Editing a minibinder against a bacterial NERD domain-containing protein

The starting design is an 82-residue minibinder with three helices. It lays its first helix against helices and strands of the target, a NERD domain-containing protein from bacteria.

The target sequence, which may be one domain of the protein: MSELFKRDELKFKGRARQINSFLGLIRRRNITPTDIDGIIDYHGKAFIILEGKYGDAELPKGQKIALENLANAILESKRQVVVIIFRHHVHDINNDIIVSEQIVSDIYYKKKWETITAQKNVIEVIQMFENYCDMNNFKI

The starting binder sequence: MSERERLRRRREELEDRVDFYGFIGQVNLEESEEERETFRKARELQKKIRANPSNDEEFLDEIERELEELVREIEELERRQR

Modelled complex:
Amino acid sequence: MSELFKRDELKFKGRARQINSFLGLIRRRNITPTDIDGIIDYHGKAFIILEGKYGDAELPKGQKIALENLANAILESKRQVVVIIFRHHVHDINNDIIVSEQIVSDIYYKKKWETITAQKNVIEVIQMFENYCDMNNFKI
Amino acid sequence: MSERERLRRRREELEDRVDFYGFIGQVNLEESEEERETFRKARELQKKIRANPSNDEEFLDEIERELEELVREIEELERRQR
Repeated sequence: MSELFKRDELKFKGRARQINSFLGLIRRRNITPTDIDGIIDYHGKAFIILEGKYGDAELPKGQKIALENLANAILESKRQVVVIIFRHHVHDINNDIIVSEQIVSDIYYKKKWETITAQKNVIEVIQMFENYCDMNNFKI
Repeated sequence: MSERERLRRRREELEDRVDFYGFIGQVNLEESEEERETFRKARELQKKIRANPSNDEEFLDEIERELEELVREIEELERRQR
């Protein structure tokens, strides 16, 4: 029971919060690291890329391009991929964010961005993506 | 670049566009009967292109015409929601 309940949580939350600087990792042509909040890997057949934003924060252009390039590379390998941007309003940095409950604001799929105006949370969009793959006989 | 390779790439691009509207319609456009009908059309177009593996230019022209009509319908529905 305890091990089952902990599978849906970050194992070392305090350690994850320590990652707050990319000092020393600015590379040639001013390339800097981009973070990704989560990846769901369906045994190499499909990938969901999760990125969270606080409130109305814009997706920085560099991060947007990196997500596009990664998703496009996966697509070129004949895999299924979707990027899901979700938004939250958890102001207190000591409070946890339950990603599944947060509202999706944007999706990148098949080389196009779309703003999602319907009120869908992350788990609903994930399930819709899974169902869409199933309907197209892509077994994930 | 060969004609065969050009048509193969065109087909792949059309498949991706159809898939985009099929999925996004499921997520974003399912609030009214008109929106549900538009999503159904996107799924039927997806089935149509996948049922015919041909890279024939006449077939791809037909698919593209249907897709452009579908896109116009979707853009009109999005405009009405503002």

On that first helix, Phe23 sits among the target's Ile107, Tyr109, Met128, Phe129 and Tyr132, with Phe20, Ile24 and Val27 packing nearby. Toward one end, Glu12, Asp16 and Asp19 pair with target lysines; toward the other, Asn28 hydrogen-bonds to the target's backbone. The second and third helices make a few further contacts. Every structure here, like every gain, loss or tie, is computed rather than measured. Each variant edits the binder and is compared with the working design, the best one so far.

What happens with F23R, Q26F and N28P on the first helix? The variant ranks far lower, and no reliable complex is predicted. Arginine brings a charge to the greasy site Phe23 occupied, while proline disfavors a helix and cannot make Asn28's hydrogen bonds. Either could explain the loss, though the added bulk at the marginal position 26 may contribute.

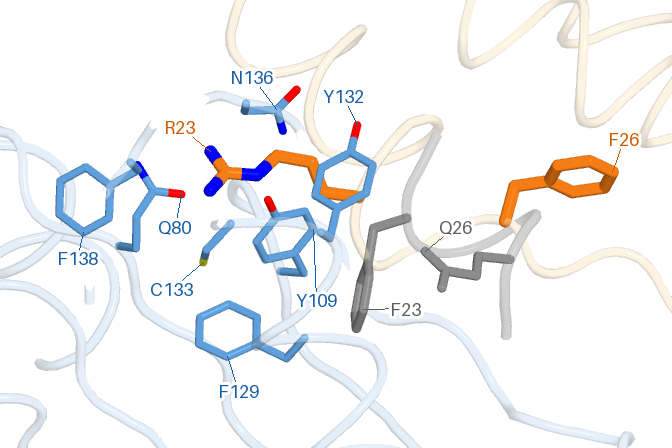
F23R and Q26F laid onto the earlier pose, with old side chains gray, new ones orange and target residues, including Tyr109, Phe129 and Tyr132, blue. These views use one predicted model apiece and draw its polar contacts as dashes; only those that persist from model to model count as bonds in the text.

How do G22A, F23I and N28Y fare? They bring a large predicted loss, with the binder's placement uncertain. Gly22 only grazed the target's Tyr132, so the other edits are likelier causes. Isoleucine is hydrophobic but lacks Phe23's flat ring, and tyrosine is much larger than the amide it replaces.

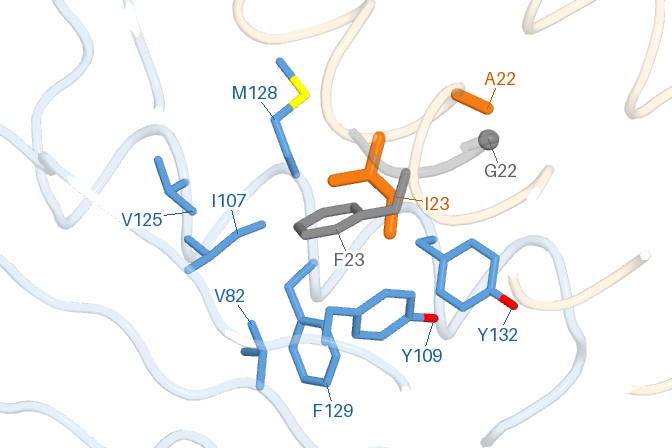
F23I and G22A near the target's Ile107, Tyr109 and Tyr132.

What about Y21Q, V27E and N28F? This variant underperforms in silico. Position 21 stays peripheral, but Glu27 gives up valine's packing on the target's Ile116 and Met128, and Phe28 finds no lasting partner. New hydrogen bonds from the binder's Gln26, Arg43 and Arg50 apparently fail to compensate.

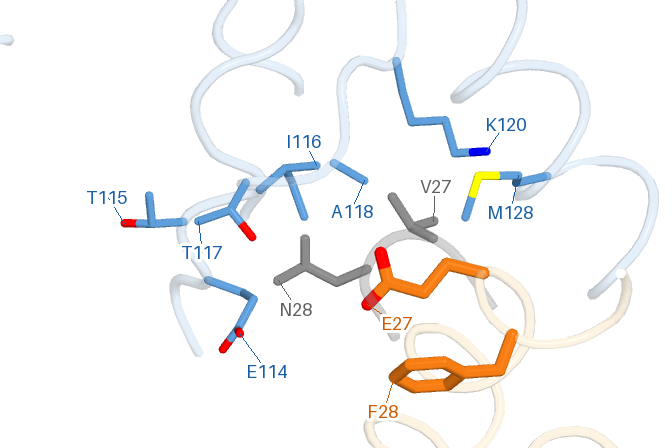
V27E and N28F beside the target's Ile116, Thr117 and Met128.

Where do D19W, Y21D and Q26H leave the design? They are predicted to be very harmful, and the model cannot settle on a pose. Tryptophan removes Asp19's salt bridge to the target's Lys110 and adds a bulky ring. Positions 21 and 26 had little contact, which makes D19W the main suspect without isolating it.

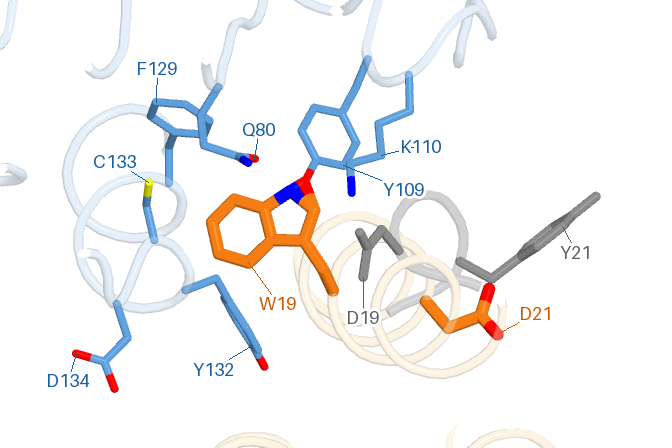
D19W and Y21D with the target's Tyr109, Lys110 and Tyr132.

What follows from F20Q, Y21P and F23I? The predicted loss is large, and no dependable pose emerges. Two rings disappear, including Phe20, which lay against the target's Tyr109, Lys112 and Glu114. Proline within the first helix may also distort the face that carries these contacts.

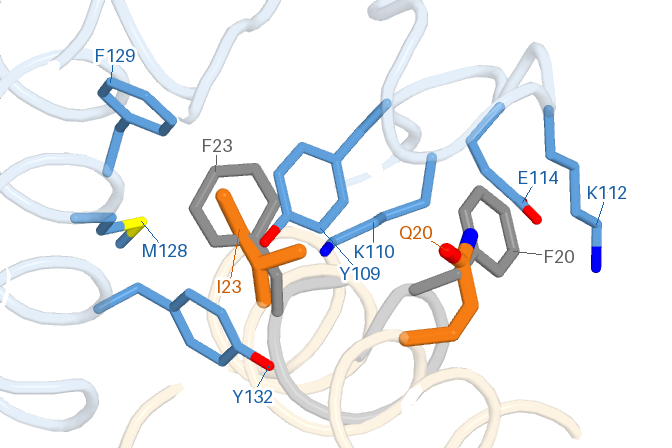
F23I and F20Q near the target's Tyr109, Lys112 and Phe129.

How does the design respond to N28S, E78Q and Q81R? The set is predicted to be harmless but no help, so it is not kept. Ser28 loses asparagine's hydrogen bonds to the target's Thr115, Thr117 and Ala118. On the third helix, Gln78 turns a like-charge encounter with the target's Glu114 into a hydrogen bond, and nearby Arg81 reaches the target's Ala118. These changes may cancel out.

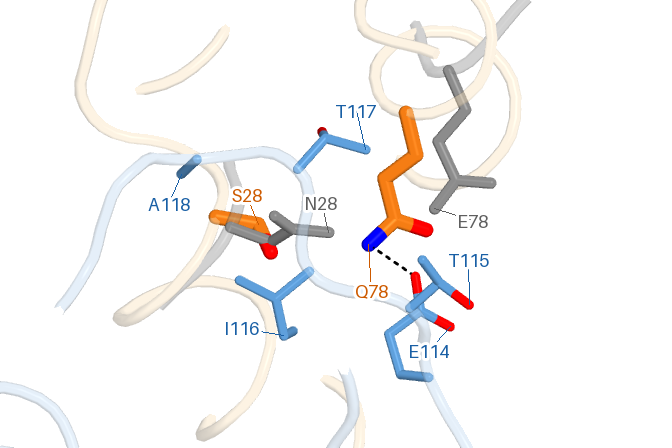
N28S and E78Q beside the target's Glu114, Thr115 and Thr117.

What comes of D16F, V27E and Q46F? The variant ranks much lower and has no trustworthy pose. Each edit reverses the character of a contact. Phenylalanines replace Asp16, which paired with the target's Lys110, and the second helix's Gln46, which hydrogen-bonded to the target's Tyr132 and Asn136. Glu27 puts a charge where valine met hydrophobic side chains.

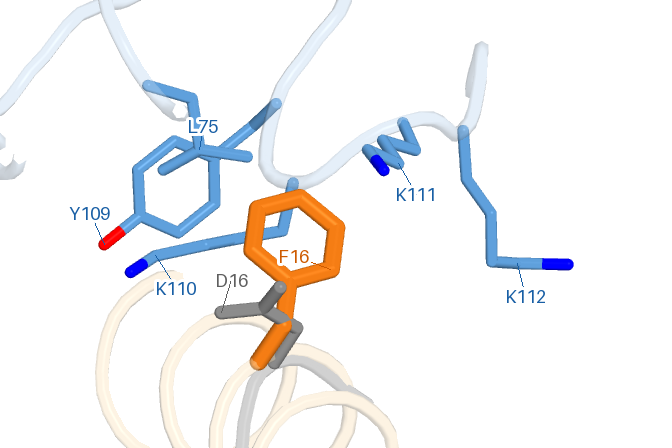
D16F laid onto the earlier pose, near the target's Lys110 and Lys112.

How do E12R, D19S and F23Y compare? Together they give a predicted loss. Arg12 switches its salt bridge from the target's Lys78 to Glu76, while Ser19 loses the one to Lys110. Tyr23 keeps the ring's packing and adds a hydrogen bond to the backbone of the target's Val125. The lost charge pair or the cost of burying a hydroxyl could outweigh that bond.

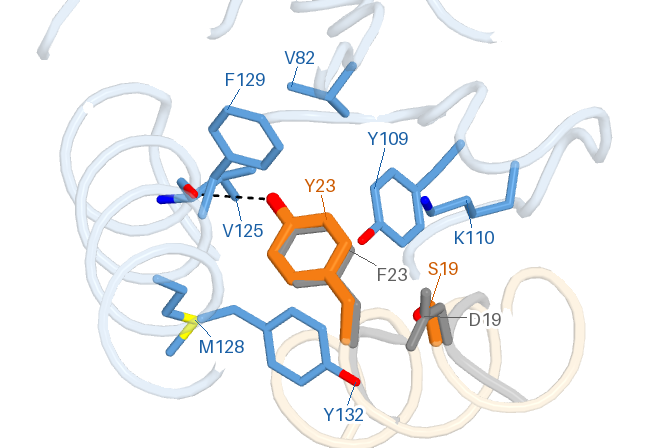
F23Y and D19S with the target's Lys110, Val125 and Phe129.

What do V27L, N28I and E31V do? They underperform badly in silico, leaving the pose unresolved. Leucine keeps position 27 hydrophobic, and Glu31, in the following loop, had no stable partner. Isoleucine's inability to make Asn28's side-chain hydrogen bonds is a plausible cause, although the edits cannot be separated.

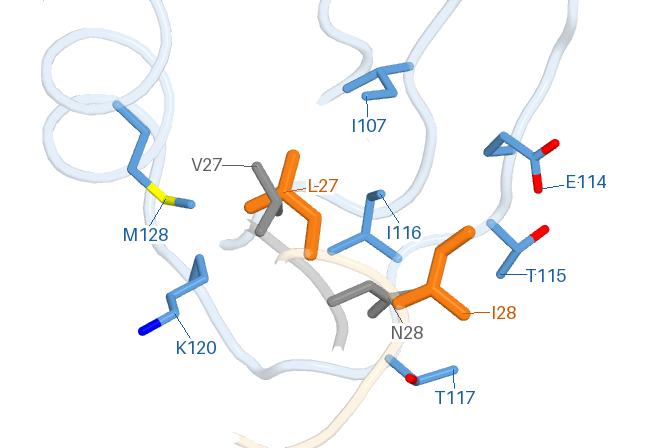
V27L and N28I near the target's Ile116, Thr117 and Met128.

What is the effect of E12M, V18L and Q81H? The ranking is essentially unchanged, and the starting design stays. Met12 gives up the salt bridge to the target's Lys78, Leu18 merely brushes Tyr132 on the target, and His81 remains unengaged. That bridge seems dispensable, though new contacts from the binder's Asp19 and Ile24 may mask its loss.

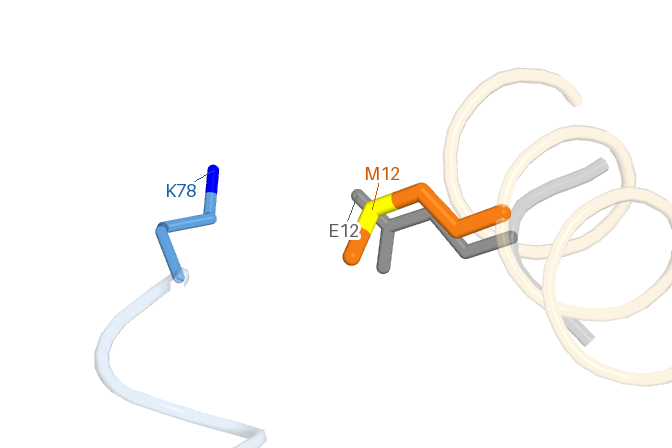
E12M beside the target's Lys78.

How does a variant with E12D, D19S and G22K do? It ranks far lower, with no credible placement. Asp12 shortens the reach toward the target's Lys78, and Ser19 removes the charge that paired with its Lys110. Lys22 adds a long, charged chain where glycine lay close to the target's Tyr132, possibly crowding it.

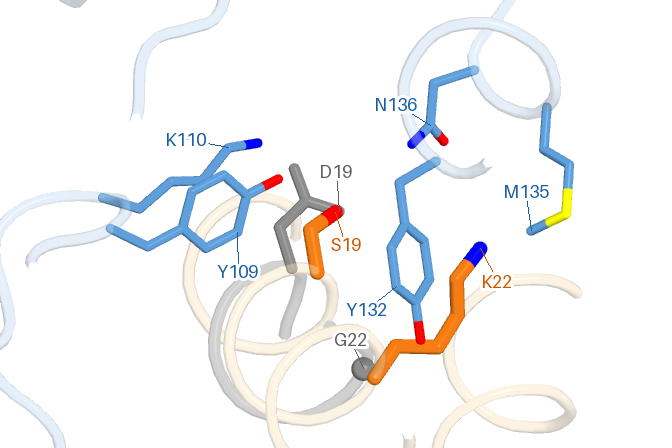
D19S and G22K near the target's Lys110 and Tyr132.

What about V18K, Q26K and N28P? They are predicted to be strongly harmful, and the complex is uncertain. The lysines take positions that only skimmed the target around Tyr132, adding positive charge near a largely hydrophobic surface. Proline again removes Asn28's amide and may disturb the end of the helix.

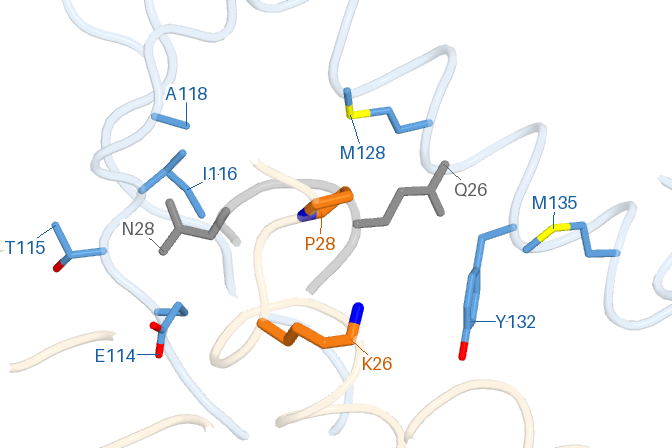
N28P and Q26K laid onto the earlier pose, near the target's Thr115, Ile116 and Met128.

What results from D16N, R17E and F20H? This is a predicted gain, and the variant becomes the working design. Asn16 still lies against the target's Lys110, without the salt bridge. Glu17 reaches the target's Lys112, which arginine did not, and His20 keeps a ring against that lysine while hydrogen-bonding to the backbone of Tyr109. Better matching of charge and polar groups is a reasonable explanation, but no single edit can take the credit.

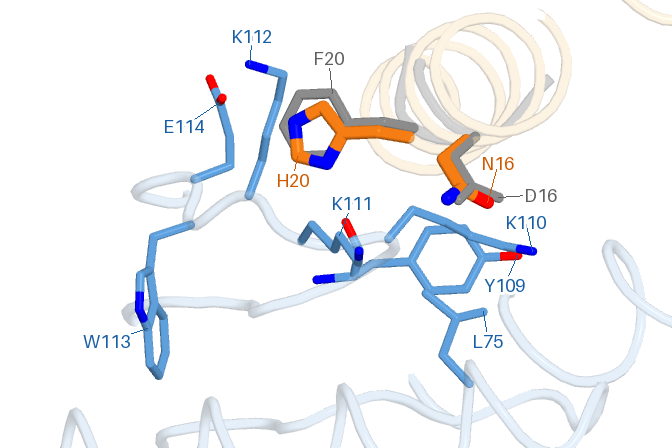
F20H and D16N with the target's Tyr109, Lys110 and Lys112.

How do H20F, V27Y and N28Q perform? The variant falls far below the working design in silico. Phe20 cannot make histidine's hydrogen bond. Tyr27 extends its packing to the target's Val125, but Gln28, just one carbon longer than asparagine, holds no contact. Extra packing apparently does not make up for the lost hydrogen bonds.

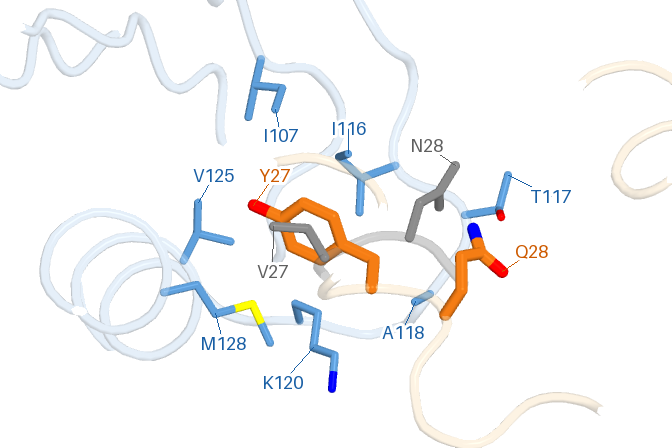
V27Y and N28Q near the target's Ile116, Thr117 and Val125.

Where do G22V, V27I and E78K land? The variant ranks higher, and all three edits are carried forward. Val22 packs against the target's Tyr132, which glycine hardly reached, and Ile27 keeps contact with the target's Ile116 and Met128. The binder's Lys78 replaces likely repulsion from the target's Glu114 with a salt bridge. The new packing and charge pair may both help, despite a few contacts lost elsewhere.

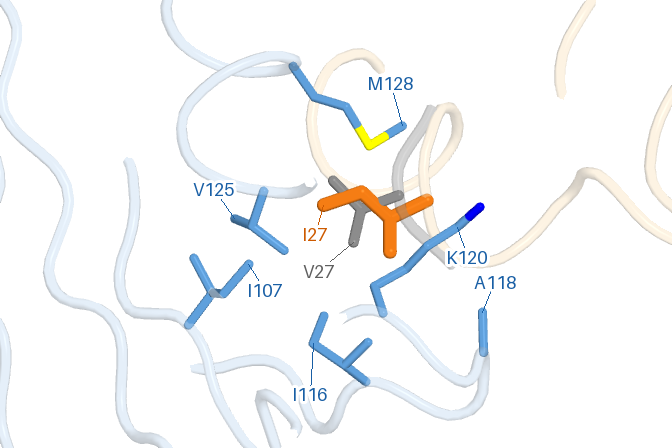
V27I beside the target's Ile107, Ile116 and Met128.

What do E17Q, Q26M and I27F bring? They bring a predicted loss. Met26 and Phe27 both broaden hydrophobic contact around the target's Met128, but Gln17 loses the salt bridge to its Lys112. The binder's unedited Asn28 also loses backbone bonds to the target's Thr115 and Thr117, suggesting that the added bulk displaces it.

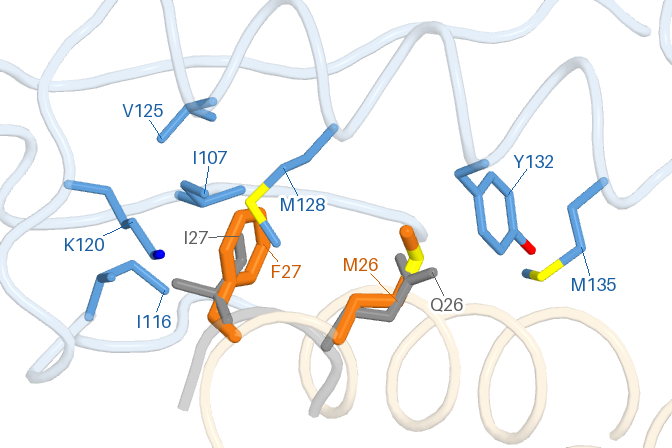
I27F and Q26M near the target's Ile116, Met128 and Tyr132.

What happens with H20Y, F23E and I24V? They are predicted to do great harm. Glu23 finds polar partners in the target's Tyr109 and Lys110 but abandons Ile107 and Phe129, and Val24 also loses Ile107. Tyr20 hydrogen-bonds to the target's Glu114 instead of its Tyr109 backbone. Vacating the hydrophobic site is the likeliest cause, and the binder's Glu12 and Asn16 lose contacts too.

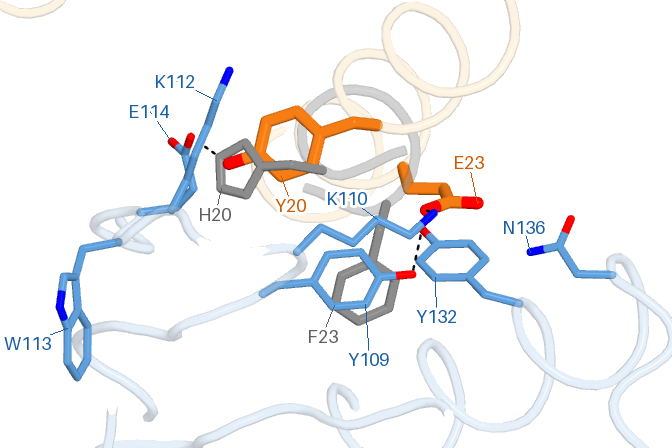
F23E and H20Y with the target's Tyr109, Lys110 and Glu114.

How do H20M, I27V and Q81H fare? The variant ranks lower. Met20 packs against the target's Tyr109, Lys112 and Glu114 but lacks histidine's backbone hydrogen bond, which may be the cost. Val27 retains its hydrophobic partners, though the smaller side chain may fit less snugly, and His81 stays clear of the target.

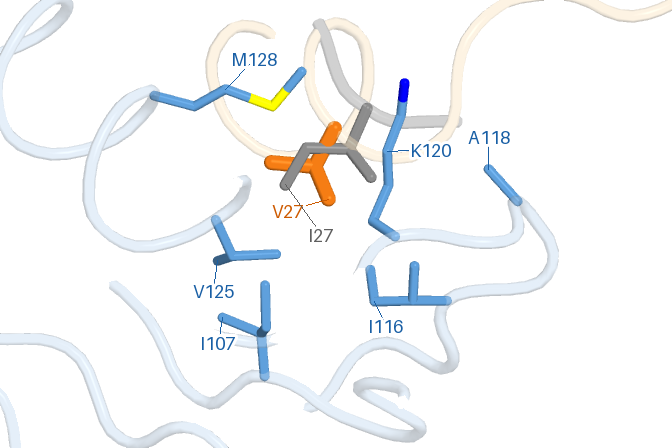
I27V near the target's Ile107, Ile116 and Met128.

What comes of I24A, Q26S and R50Y? The variant outperforms the working design in silico and replaces it. Ala24 keeps contact with the target's Glu114 but not Ile107, Ser26 remains marginal, and Tyr50, on the second helix, loses arginine's hydrogen bond to the target's Asn136. These contacts alone do not explain the gain. Smaller side chains may let the helix settle closer, since the binder's His20 now hydrogen-bonds to Glu114 and its Phe23 regains the target's Met128.

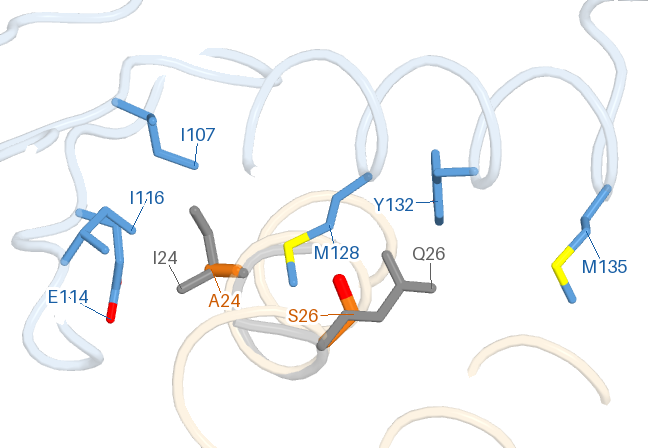
I24A and Q26S near the target's Ile107, Glu114 and Met128.

That variant is the best overall, ranking far above the start with a confidently predicted interface. It carries D16N, R17E, F20H, G22V, I24A, Q26S, V27I, R50Y and E78K.

The final binder sequence: MSERERLRRRREELENEVDHYVFAGSINLEESEEERETFRKARELQKKIYANPSNDEEFLDEIERELEELVREIEELKRRQR

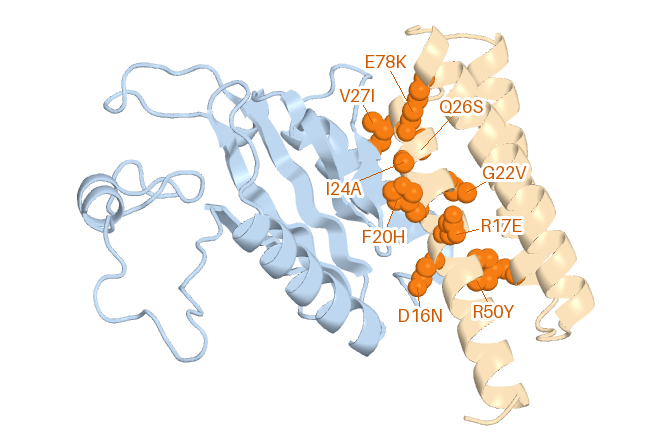
The whole final complex, with the target pale blue, the binder pale orange and side chains that differ from the start as orange spheres.

For this target, the predictions favor a first helix centered on Phe23, whose ring sits among the target's Ile107, Tyr109, Met128, Phe129 and Tyr132. Around it, they favor moderately sized hydrophobic residues at binder positions 22 and 27, and small ones at 24 and 26. Polar contacts frame this core: His20 bonds to the target's Tyr109 backbone and Glu114, and Asn28 to the backbone at Thr115, Thr117 and Ala118. Complementary charges place Glu17 at the target's Lys112, Asp19 at its Lys110 and the binder's Lys78 at its Glu114. Positions 12 and 16 appear able to do without their charges.

The predictions disfavor replacing Phe23 or Asp19, putting a charge or large ring at 27, swapping Asn28 for anything bulkier, and placing proline in the first helix. Because every variant combines edits, these preferences are inferences from groups of changes.